The target was glutathione S-transferase 1-1 from Neoptera, the winged insect group, and the binder was a 113-residue nanobody. The structures and binding outcomes described here all came from prediction, and none was measured.

Target sequence: MDFYYLPGSAPCRSVLLTAKNLGIELNKKLLNLMAGEHLTPEFLKINPQHTIPTLVDDGFALWESRAILVYLVEKYGKDDALFPKCPKKQAVVNQRLYFDMGTLYKSLADYYYPQIFAKQPADPELYKKIEVAFDFLNTFLEGNNYVAGDQLTVADLAILASVSTFEVLKFDFSKYANVARWYENAKKIPGWDENWEGCLEFKKFLD

Starting nanobody: DVQLVESGGGLVQPGGSLRLSCAASESISSWLVMAWYRQGPGEQRELVAVILPGIWENYADSVKGRFTISRDNAKNMVYLLMSNLRPEDTAVYYCNRGGKDPWGQGTQVTVSS

Predicted starting complex, target first:
């Protein structure tokens, strides 16, 4: 199945982490956003929103990284560990995926992207939103080894890609003891080295 | 060597609309970020709108819902559609690739009170 991506993109890295933990292989297609390859008529026929990551599985096109994670587990998982079928457990996994999209990663983009891509000064009010997001994440991990409970799920893989992006941007989350504990253990998850190499690619935008 | 030429400014009444254009002297296809900035009298240049296609689009709070940035890589053009203009929108408007040299001369927008 074809996977259109860039390694520096946290949403793309969450898909790579999930594929690795499922033991499935993706036909990686590096999409050069600098050259506008996401805006060609050919790519727009695949994904009219022209975003990455984009997956094509036997003619089935799907984008939105967090939807791709769930699709891969449900279609190709040997069991339901990464996306439990139990309604309550599944609801919490989905809740954490939406938290990542709308609170955690959003806070990263809102604070850092203006500084990186538009040379704007740091906004202290947006920095506070990052701190609030990490307070919530720390709360979710109180008494839990994983972000959605007692087992590794796609929510951990999505949030790992996001938190590792905060680390490469030099955000200090050491004061969030549960997050720090979770993150050190998460570095042992299959695919961590590839994820971190992608973070270093993202870091090049800082120069 | 690279030149940016802004146009489409002018005098407009409050509540009016303008469409600013920016022509680049070479292909912008390799330019991930394009933005509009503005500078009022005695003020610092401020970000108005920014577009990274497929990644991020953002606006200053003062213009949200009224201004729209777009780009046409095939024509080497960047646009700013401004609607419901206010006197505080009076400024020289510049297009740019994310705060990097070079800068154009800008185009004056004046909203009469």
């Amino acid at each position: 199945m074809d996977f259109y991506y860039l390694p520096g993109s946290a949403p793309c890295r969450s898909v790579l982490l999930t594929a690795k933990n499922l033991g499935i292989e993706l036909n990686k297609k590096l999409l050069n956003l600098m050259a506008g390859e996401h805006l060609t008529p050919e790519f727009l026929k695949i994904n009219p929103q022209h975003t990455i990551p984009t997956l094509v599985d036997d003619g089935f096109a799907l984008w939105e990284s967090r939807a791709i994670l769930v699709y891969l587990v449900e279609k190709y998982g040997k069991d339901d560990a990464l996306f439990p079928k139990c309604p309550k457990k599944q609801a919490v996994v989905n809740q954490r995926l939406y938290f990542d999209m709308g609170t955690l990663y959003k806070s990263l983009a809102d604070y850092y992207y203006p500084q990186i891509f538009a040379k704007q000064p740091a906004d202290p009010e947006l920095y506070k939103k990052i701190e609030v997001a990490f307070d919530f994440l720390n709360t979710f991990l109180e008494g839990n080894n994983y972000v959605a409970g007692d087992q590794l799920t796609v929510a951990d893989l999505a949030i790992l890609a996001s938190v590792s992006t905060f680390e490469v941007l030099k955000f200090d989350f050491s004061k969030y003891a549960n997050v720090a504990r979770w993150y050190e253990n998460a570095k042992k998850i299959p695919g961590w080295d590839e994820n971190w190499e992608g973070c270093l690619e993202f870091k090049k935008f800082l120069d | 060597d690279v030149q940016l030429v802004e146009s489409g400014g002018g005098l407009v009444q409050p509540g009016g609309s303008l469409r600013l254009s920016c022509a680049a002297s070479e292909s912008i296809s390799s330019w991930l970020v394009m933005a509009w900035y503005r500078q009022g009298p005695g003020e610092q240049r401020e970000l108005v709108a920014v577009i990274l296609p497929g990644i991020w689009e953002n606006y200053a709070d003062s213009v949200k819902g009224r201004f729209t940035i777009s780009r046409d890589n095939a024509k080497n053009m960047v646009y700013l559609l401004m609607s419901n203009l206010r006197p505080e929108d009076t400024a020289v408007y510049y297009c740019n690739r994310g705060g990097k040299d070079p800068w154009g001369q800008g185009t004056q927008v004046t909203v009469s009170s």

Residues are numbered sequentially along each chain, not by an antibody scheme. In the starting model, the nanobody's CDR1 met a helical stretch of the target: S30 formed a backbone-to-backbone hydrogen bond with target M34, and L32 lay against target L33, M34 and F205. Binder V33 and the CDR2 residue L52 both rested on target F117.

Further along CDR2, P53 sat against target H38 and L39, and the backbones of P53 and G54 hydrogen-bonded to target H38 and H50, respectively. Binder I55 touched target L33, and W56 covered target Y113 and P114. From the framework, Y37 hydrogen-bonded to the backbone of target A118, while L47 leaned on target A118 and Q120.

This design was the first reference. Each round mutated the reference, the best design up to that point, and was compared with it.

## Round 1: positions 33 and 55

With V33->L in CDR1 and I55->P in CDR2, predicted binding was much weaker. The valine had contacted target F117 and the isoleucine target L33, but the variant could not be placed reliably on the target. Leucine may have been too long, or proline may have distorted CDR2. The two effects could not be separated, and neither mutation was kept.

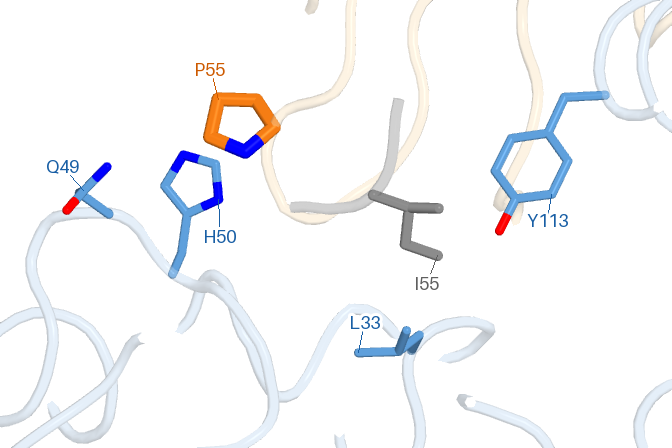
I55->P near target L33, H50 and Y113, with the variant laid onto the earlier pose, the old side chain gray, the new one orange and target residues blue. Only one of the repeated predictions is pictured each time, with dashes for its possible hydrogen bonds; a bond that most other predictions lack is treated as absent in the text.

## Round 2: positions 32 and 53

The pair L32->Q in CDR1 and P53->E in CDR2 was computed to be strongly unfavorable. The leucine's contacts with target L33, M34 and F205, and the proline's with target H38 and L39, gave way to an uncertain pose. An amide and a carboxylate are costly to bury against largely nonpolar surfaces, so either could have been responsible. The reference stood.

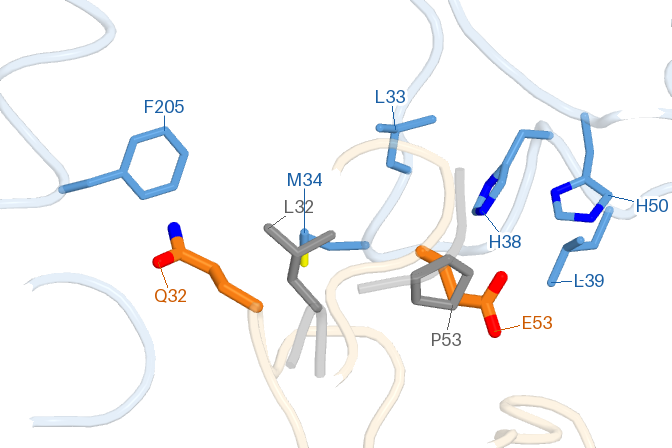
L32->Q and P53->E beside target L33, M34, H38, L39 and F205.

## Round 3: position 99

G99->R in CDR3 reduced predicted binding. The glycine had only grazed target K119, and no dependable pose emerged with arginine. A positive charge near that lysine, or the loss of glycine's flexibility, may have been the cost. The glycine stayed.

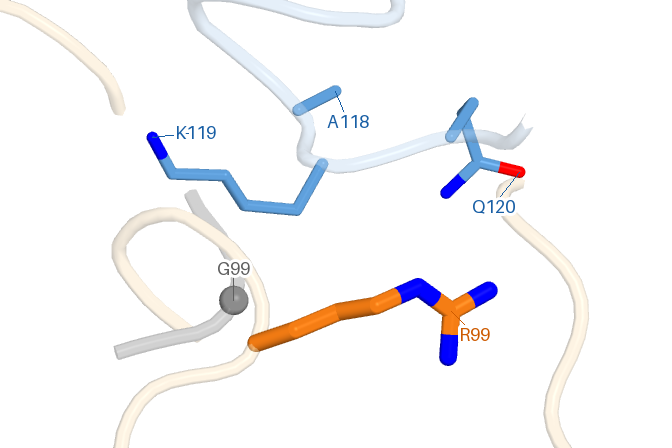
G99->R near target A118, K119 and Q120.

## Round 4: positions 54 and 56

After G54->Y and W56->N, both in CDR2, predicted binding was far weaker. The glycine backbone had hydrogen-bonded to target H50 and the tryptophan had covered target Y113 and P114, whereas the variant's placement was uncertain. The pair added a ring where there had been no side chain and removed one that supplied broad packing. Either might have unseated the loop, and both were dropped.

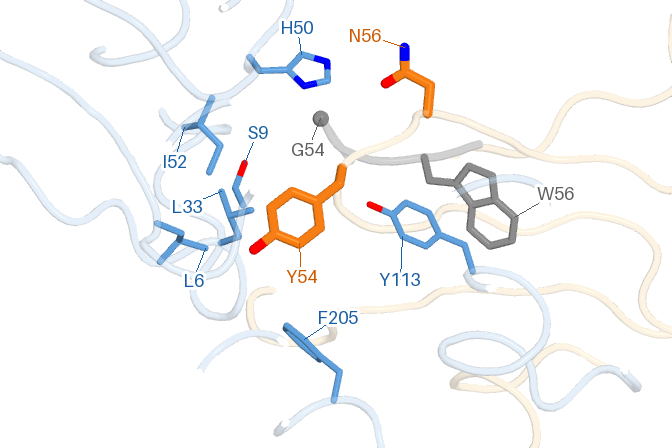
G54->Y and W56->N laid onto the earlier pose, with target L33, H50, I52 and Y113 among the residues drawn.

## Round 5: position 34

M34->L in the binder's CDR1 improved predicted binding. Neither side chain made consistent contact with the target, so the interface contacts did not explain the gain. This position usually points into the nanobody core, where leucine may have supported the loop better. The variant became the reference.

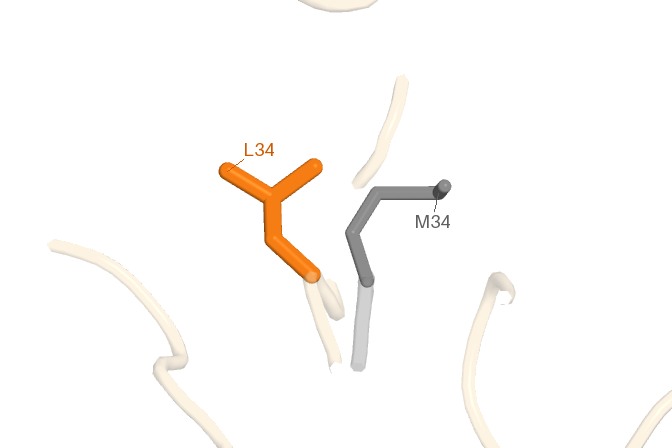
Binder M34->L, with no target residue close enough to be drawn.

## Round 6: position 29

With S29->T in CDR1, predicted binding was essentially unchanged. Serine had brushed target A35 and G36, and threonine brushed target G36 and L39. An extra methyl group at the rim of the interface apparently mattered little, and the reference retained serine.

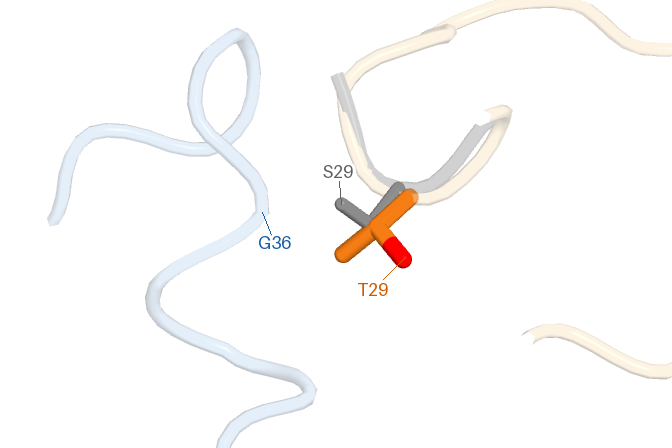
S29->T next to target G36.

## Round 7: positions 32 and 53

L32->F in CDR1 together with P53->S in CDR2 was computed to be favorable. In the reference model, the leucine had packed only against target M34, while phenylalanine reached target L33, M34 and F117. The proline had touched target L39 and bonded to target H38 through its backbone; serine gave up the L39 contact and hydrogen-bonded to H38 through its side chain.

Elsewhere, binder L52 gained contact with target Y113, and binder W56 with target A109. The larger ring plausibly bridged two hydrophobic parts of the target while the small hydroxyl suited the histidine, although neither mutation could be credited alone. Both entered the reference.

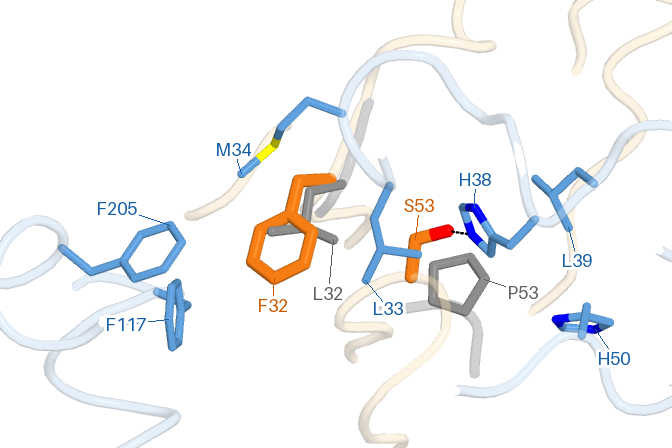
L32->F and P53->S among target L33, M34, H38, L39 and F117.

## Round 8: position 54

G54->T in CDR2 sharply reduced predicted binding. The glycine had lain lightly against target H38, H50, T51 and I52, and the threonine variant had no trustworthy pose. Together with the tyrosine in round 4, this suggested either little room for a side chain or a turn that needed glycine's backbone angles. The mutation was discarded.

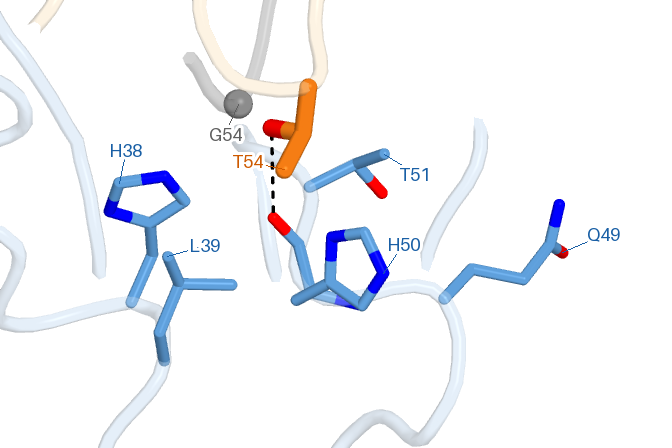
G54->T beside target H38, Q49, H50 and T51.

## Round 9: position 32

For F32->S in CDR1, predicted binding was much weaker. Serine still touched target M34 and added a hydrogen bond to the backbone of target L33, but the ring's packing against target L33 and F117 was gone. Binder L52 also lost target Y113, and binder S53 lost its bond to target H38. One new hydrogen bond apparently could not replace a hydrophobic anchor that also helped to seat CDR2. Phenylalanine stayed.

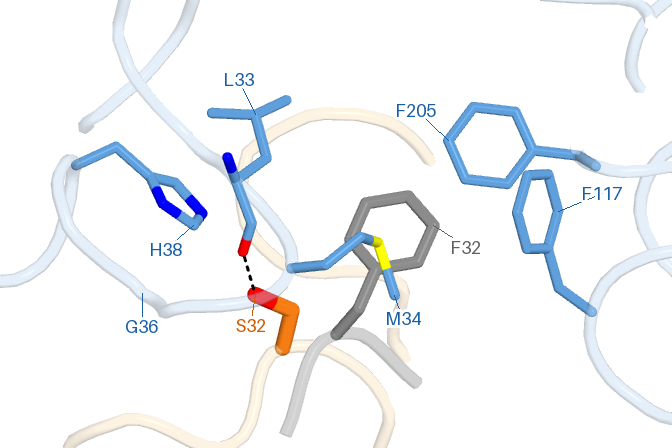
F32->S facing target L33, M34, F117 and F205.

## Round 10: positions 29 and 32

Combining S29->T and F32->P in CDR1 was computed to be highly unfavorable. Position 29 remained peripheral, its faint contacts with target M34, A35 and G36 shrinking to G36. Proline kept target M34 but did not reach L33 or F117. Binder L52, S53 and W56 lost their links to target Y113, H38 and A109, respectively. Since S29->T had been neutral on an earlier reference, losing the aromatic ring was the likelier cause. Neither mutation was carried forward.

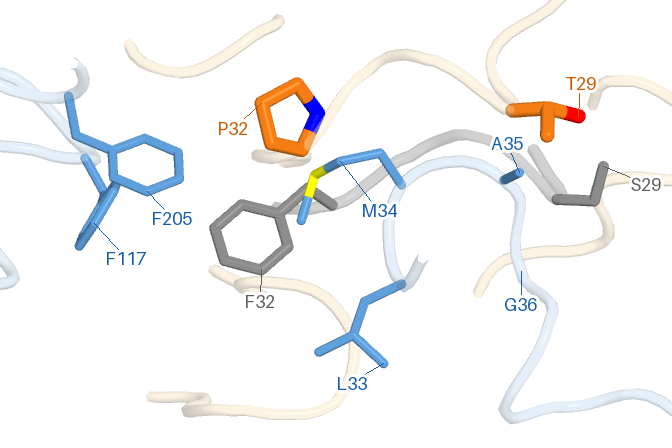
S29->T and F32->P near target L33, M34, G36 and F117.

## Round 11: positions 32 and 53

F32->M in CDR1 and S53->L in CDR2 together left predicted binding greatly reduced. The phenylalanine had spanned target L33, M34 and F117, and the serine had bonded to target H38; the variant found no convincing pose. Methionine is hydrophobic but lacks a rigid, flat face, and leucine adds bulk without a hydroxyl. Which mattered more was unresolved, and the reference held.

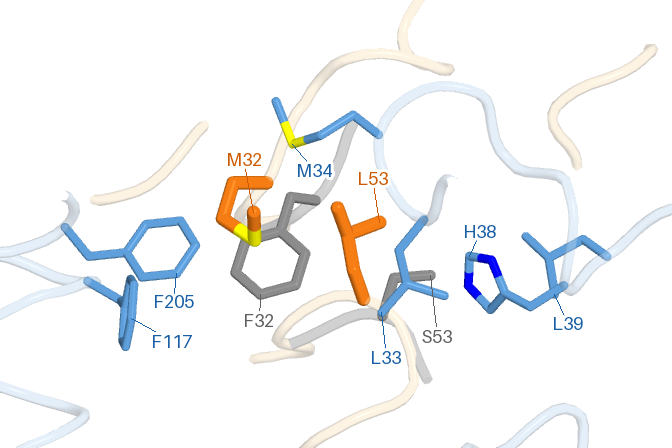
F32->M and S53->L beside target L33, M34, H38 and F117.

## Round 12: position 98

G98->E in CDR3 made predicted binding far weaker. Like the glycine, glutamate only skimmed target F117, A118 and K119, and no salt bridge to the lysine appeared. Binder S53 traded its side-chain bond to target H38 for a backbone one, and binder W56 gained a hydrogen bond to target D110. These modest shifts did not clearly account for so large a loss. Glycine was retained.

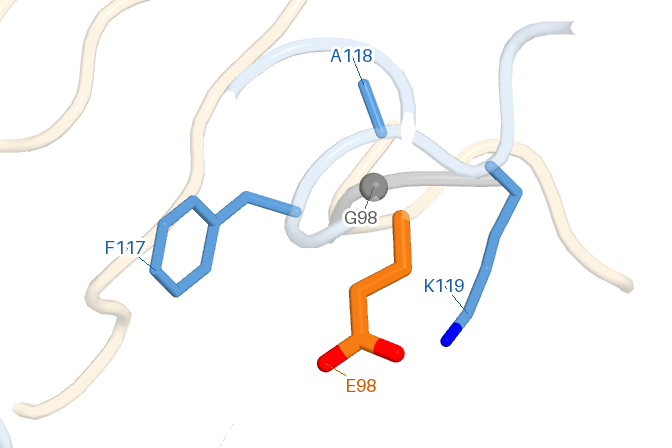
G98->E near target F117, A118 and K119.

## Round 13: position 99

G99->R in CDR3, now on the updated reference, was computed to be strongly unfavorable. Glycine had lightly touched target A118 and K119, whereas arginine grazed only K119. Binder S53 still lay against target H38 but lost its hydrogen bond, while binder W56 gained one to target D110. As in round 3, charge repulsion or a stiffer loop was a possible explanation, and the mutation was set aside.

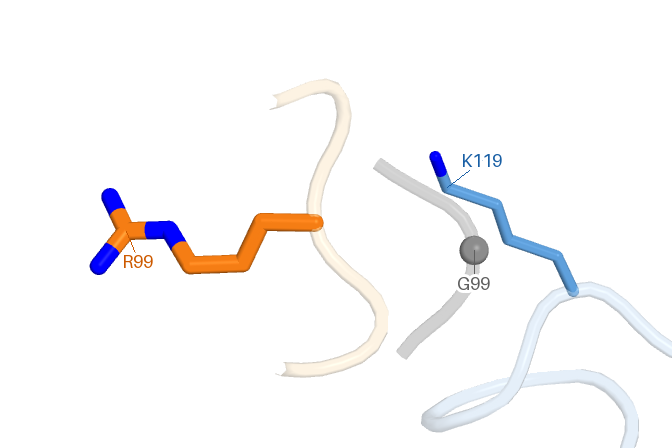
G99->R near target K119, with the old binder laid onto the new pose.

## Round 14: position 52

With L52->I in CDR2, predicted binding was stronger. Both isomers packed against target Y113 and F117, but binder I55 now also reached target Y113, and binder W56 reached target D110. Isoleucine branches closer to the backbone, which may have settled the loop more snugly against this helix. The variant became the reference.

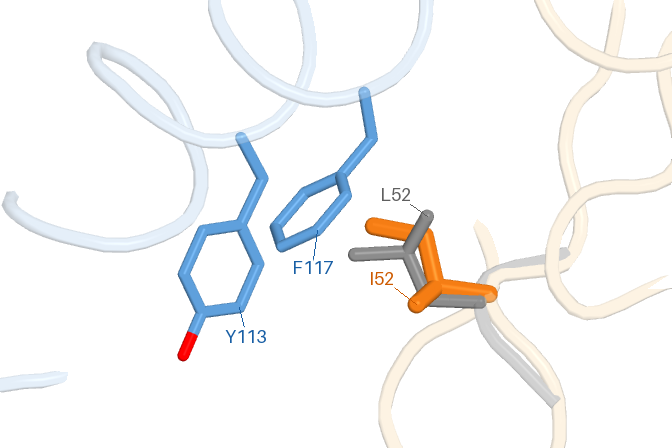
L52->I against target Y113 and F117.

## Round 15: position 55

I55->H in CDR2 greatly weakened predicted binding. Isoleucine had contacted both target L33 and Y113, and with histidine the pose became unreliable. A polar ring probably suited this hydrophobic spot poorly. Along with the proline in round 1, the result suggested a need for isoleucine's shape and nonpolar surface, and the reference kept it.

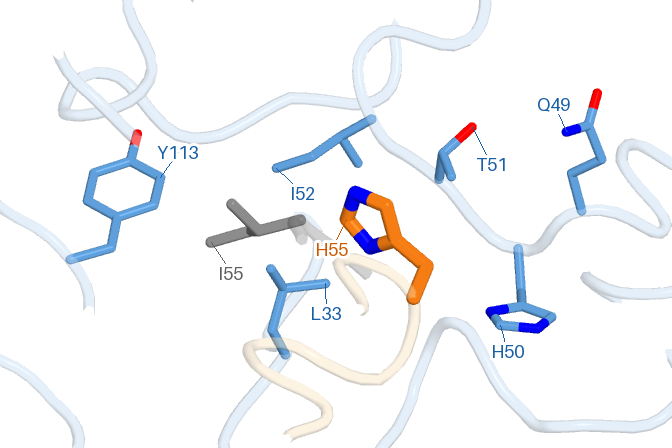
I55->H laid onto the earlier pose, near target L33, H50, I52 and Y113.

## Round 16: position 56

W56->Y in CDR2 left predicted binding about the same. Tyrosine preserved the packing against target A109, D110 and Y113, lost target P114, and added a hydrogen bond to target D110. Binder N58 also bonded to D110, and the backbone of binder L47 to target Q120. The polar gains may have offset the smaller ring. Tryptophan remained in the reference.

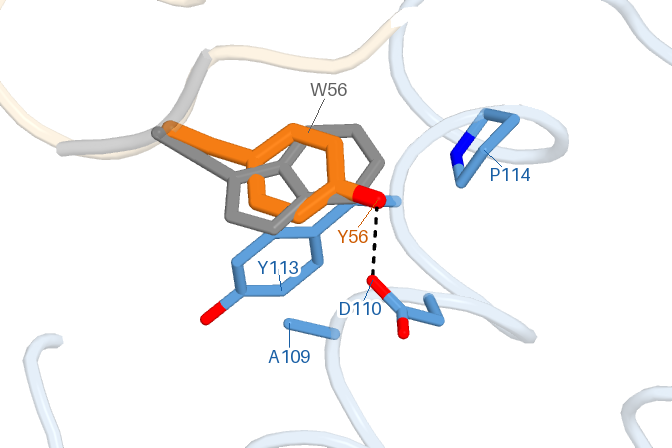
W56->Y over target A109, D110, Y113 and P114.

## The resulting design

The best design came from round 14 and carried L32->F, M34->L, L52->I and P53->S. Its predicted binding was much stronger than that of the start, and its interface was modelled with confidence.

Final nanobody: DVQLVESGGGLVQPGGSLRLSCAASESISSWFVLAWYRQGPGEQRELVAVIISGIWENYADSVKGRFTISRDNAKNMVYLLMSNLRPEDTAVYYCNRGGKDPWGQGTQVTVSS

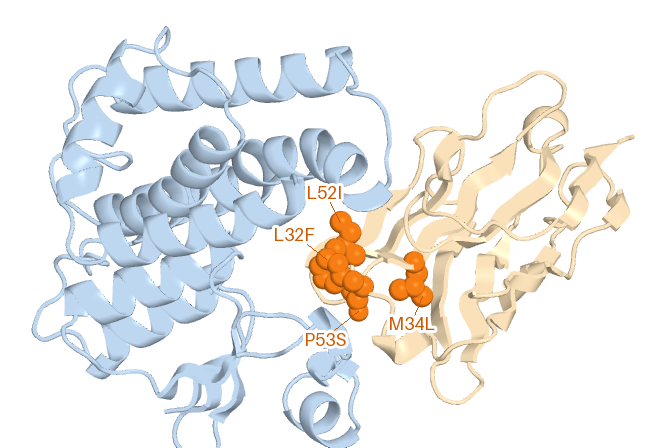
The whole final complex, with the target pale blue, the binder pale orange and side chains that differ from the start as orange spheres.

## What the predictions favored

The predictions favored hydrophobic coverage of target L33, M34, Y113 and F117. At binder position 32, that meant phenylalanine, which in the final model spanned target L33, M34, F117 and F205. Branched aliphatic residues filled in around it: binder V33 on target F117, I52 on target Y113 and F117, and I55 on target L33 and Y113. Position 56 accepted either tryptophan or tyrosine over target A109, D110 and Y113.

A small hydrogen-bonding serine at binder position 53 suited target H38, though it was only introduced alongside F32. Binder Y37 and L47, never varied, held the edge at target A118 and Q120. Away from the interface, leucine was preferred to methionine at binder position 34, while peripheral position 29 tolerated serine or threonine.

The predictions argued against shrinking binder F32, placing histidine at 55, and replacing the glycines at 54, 98 and 99 with the larger or charged residues tried. Extra hydrogen bonds did not by themselves improve predicted binding, so the favored approach was to preserve the hydrophobic packing and the glycines first.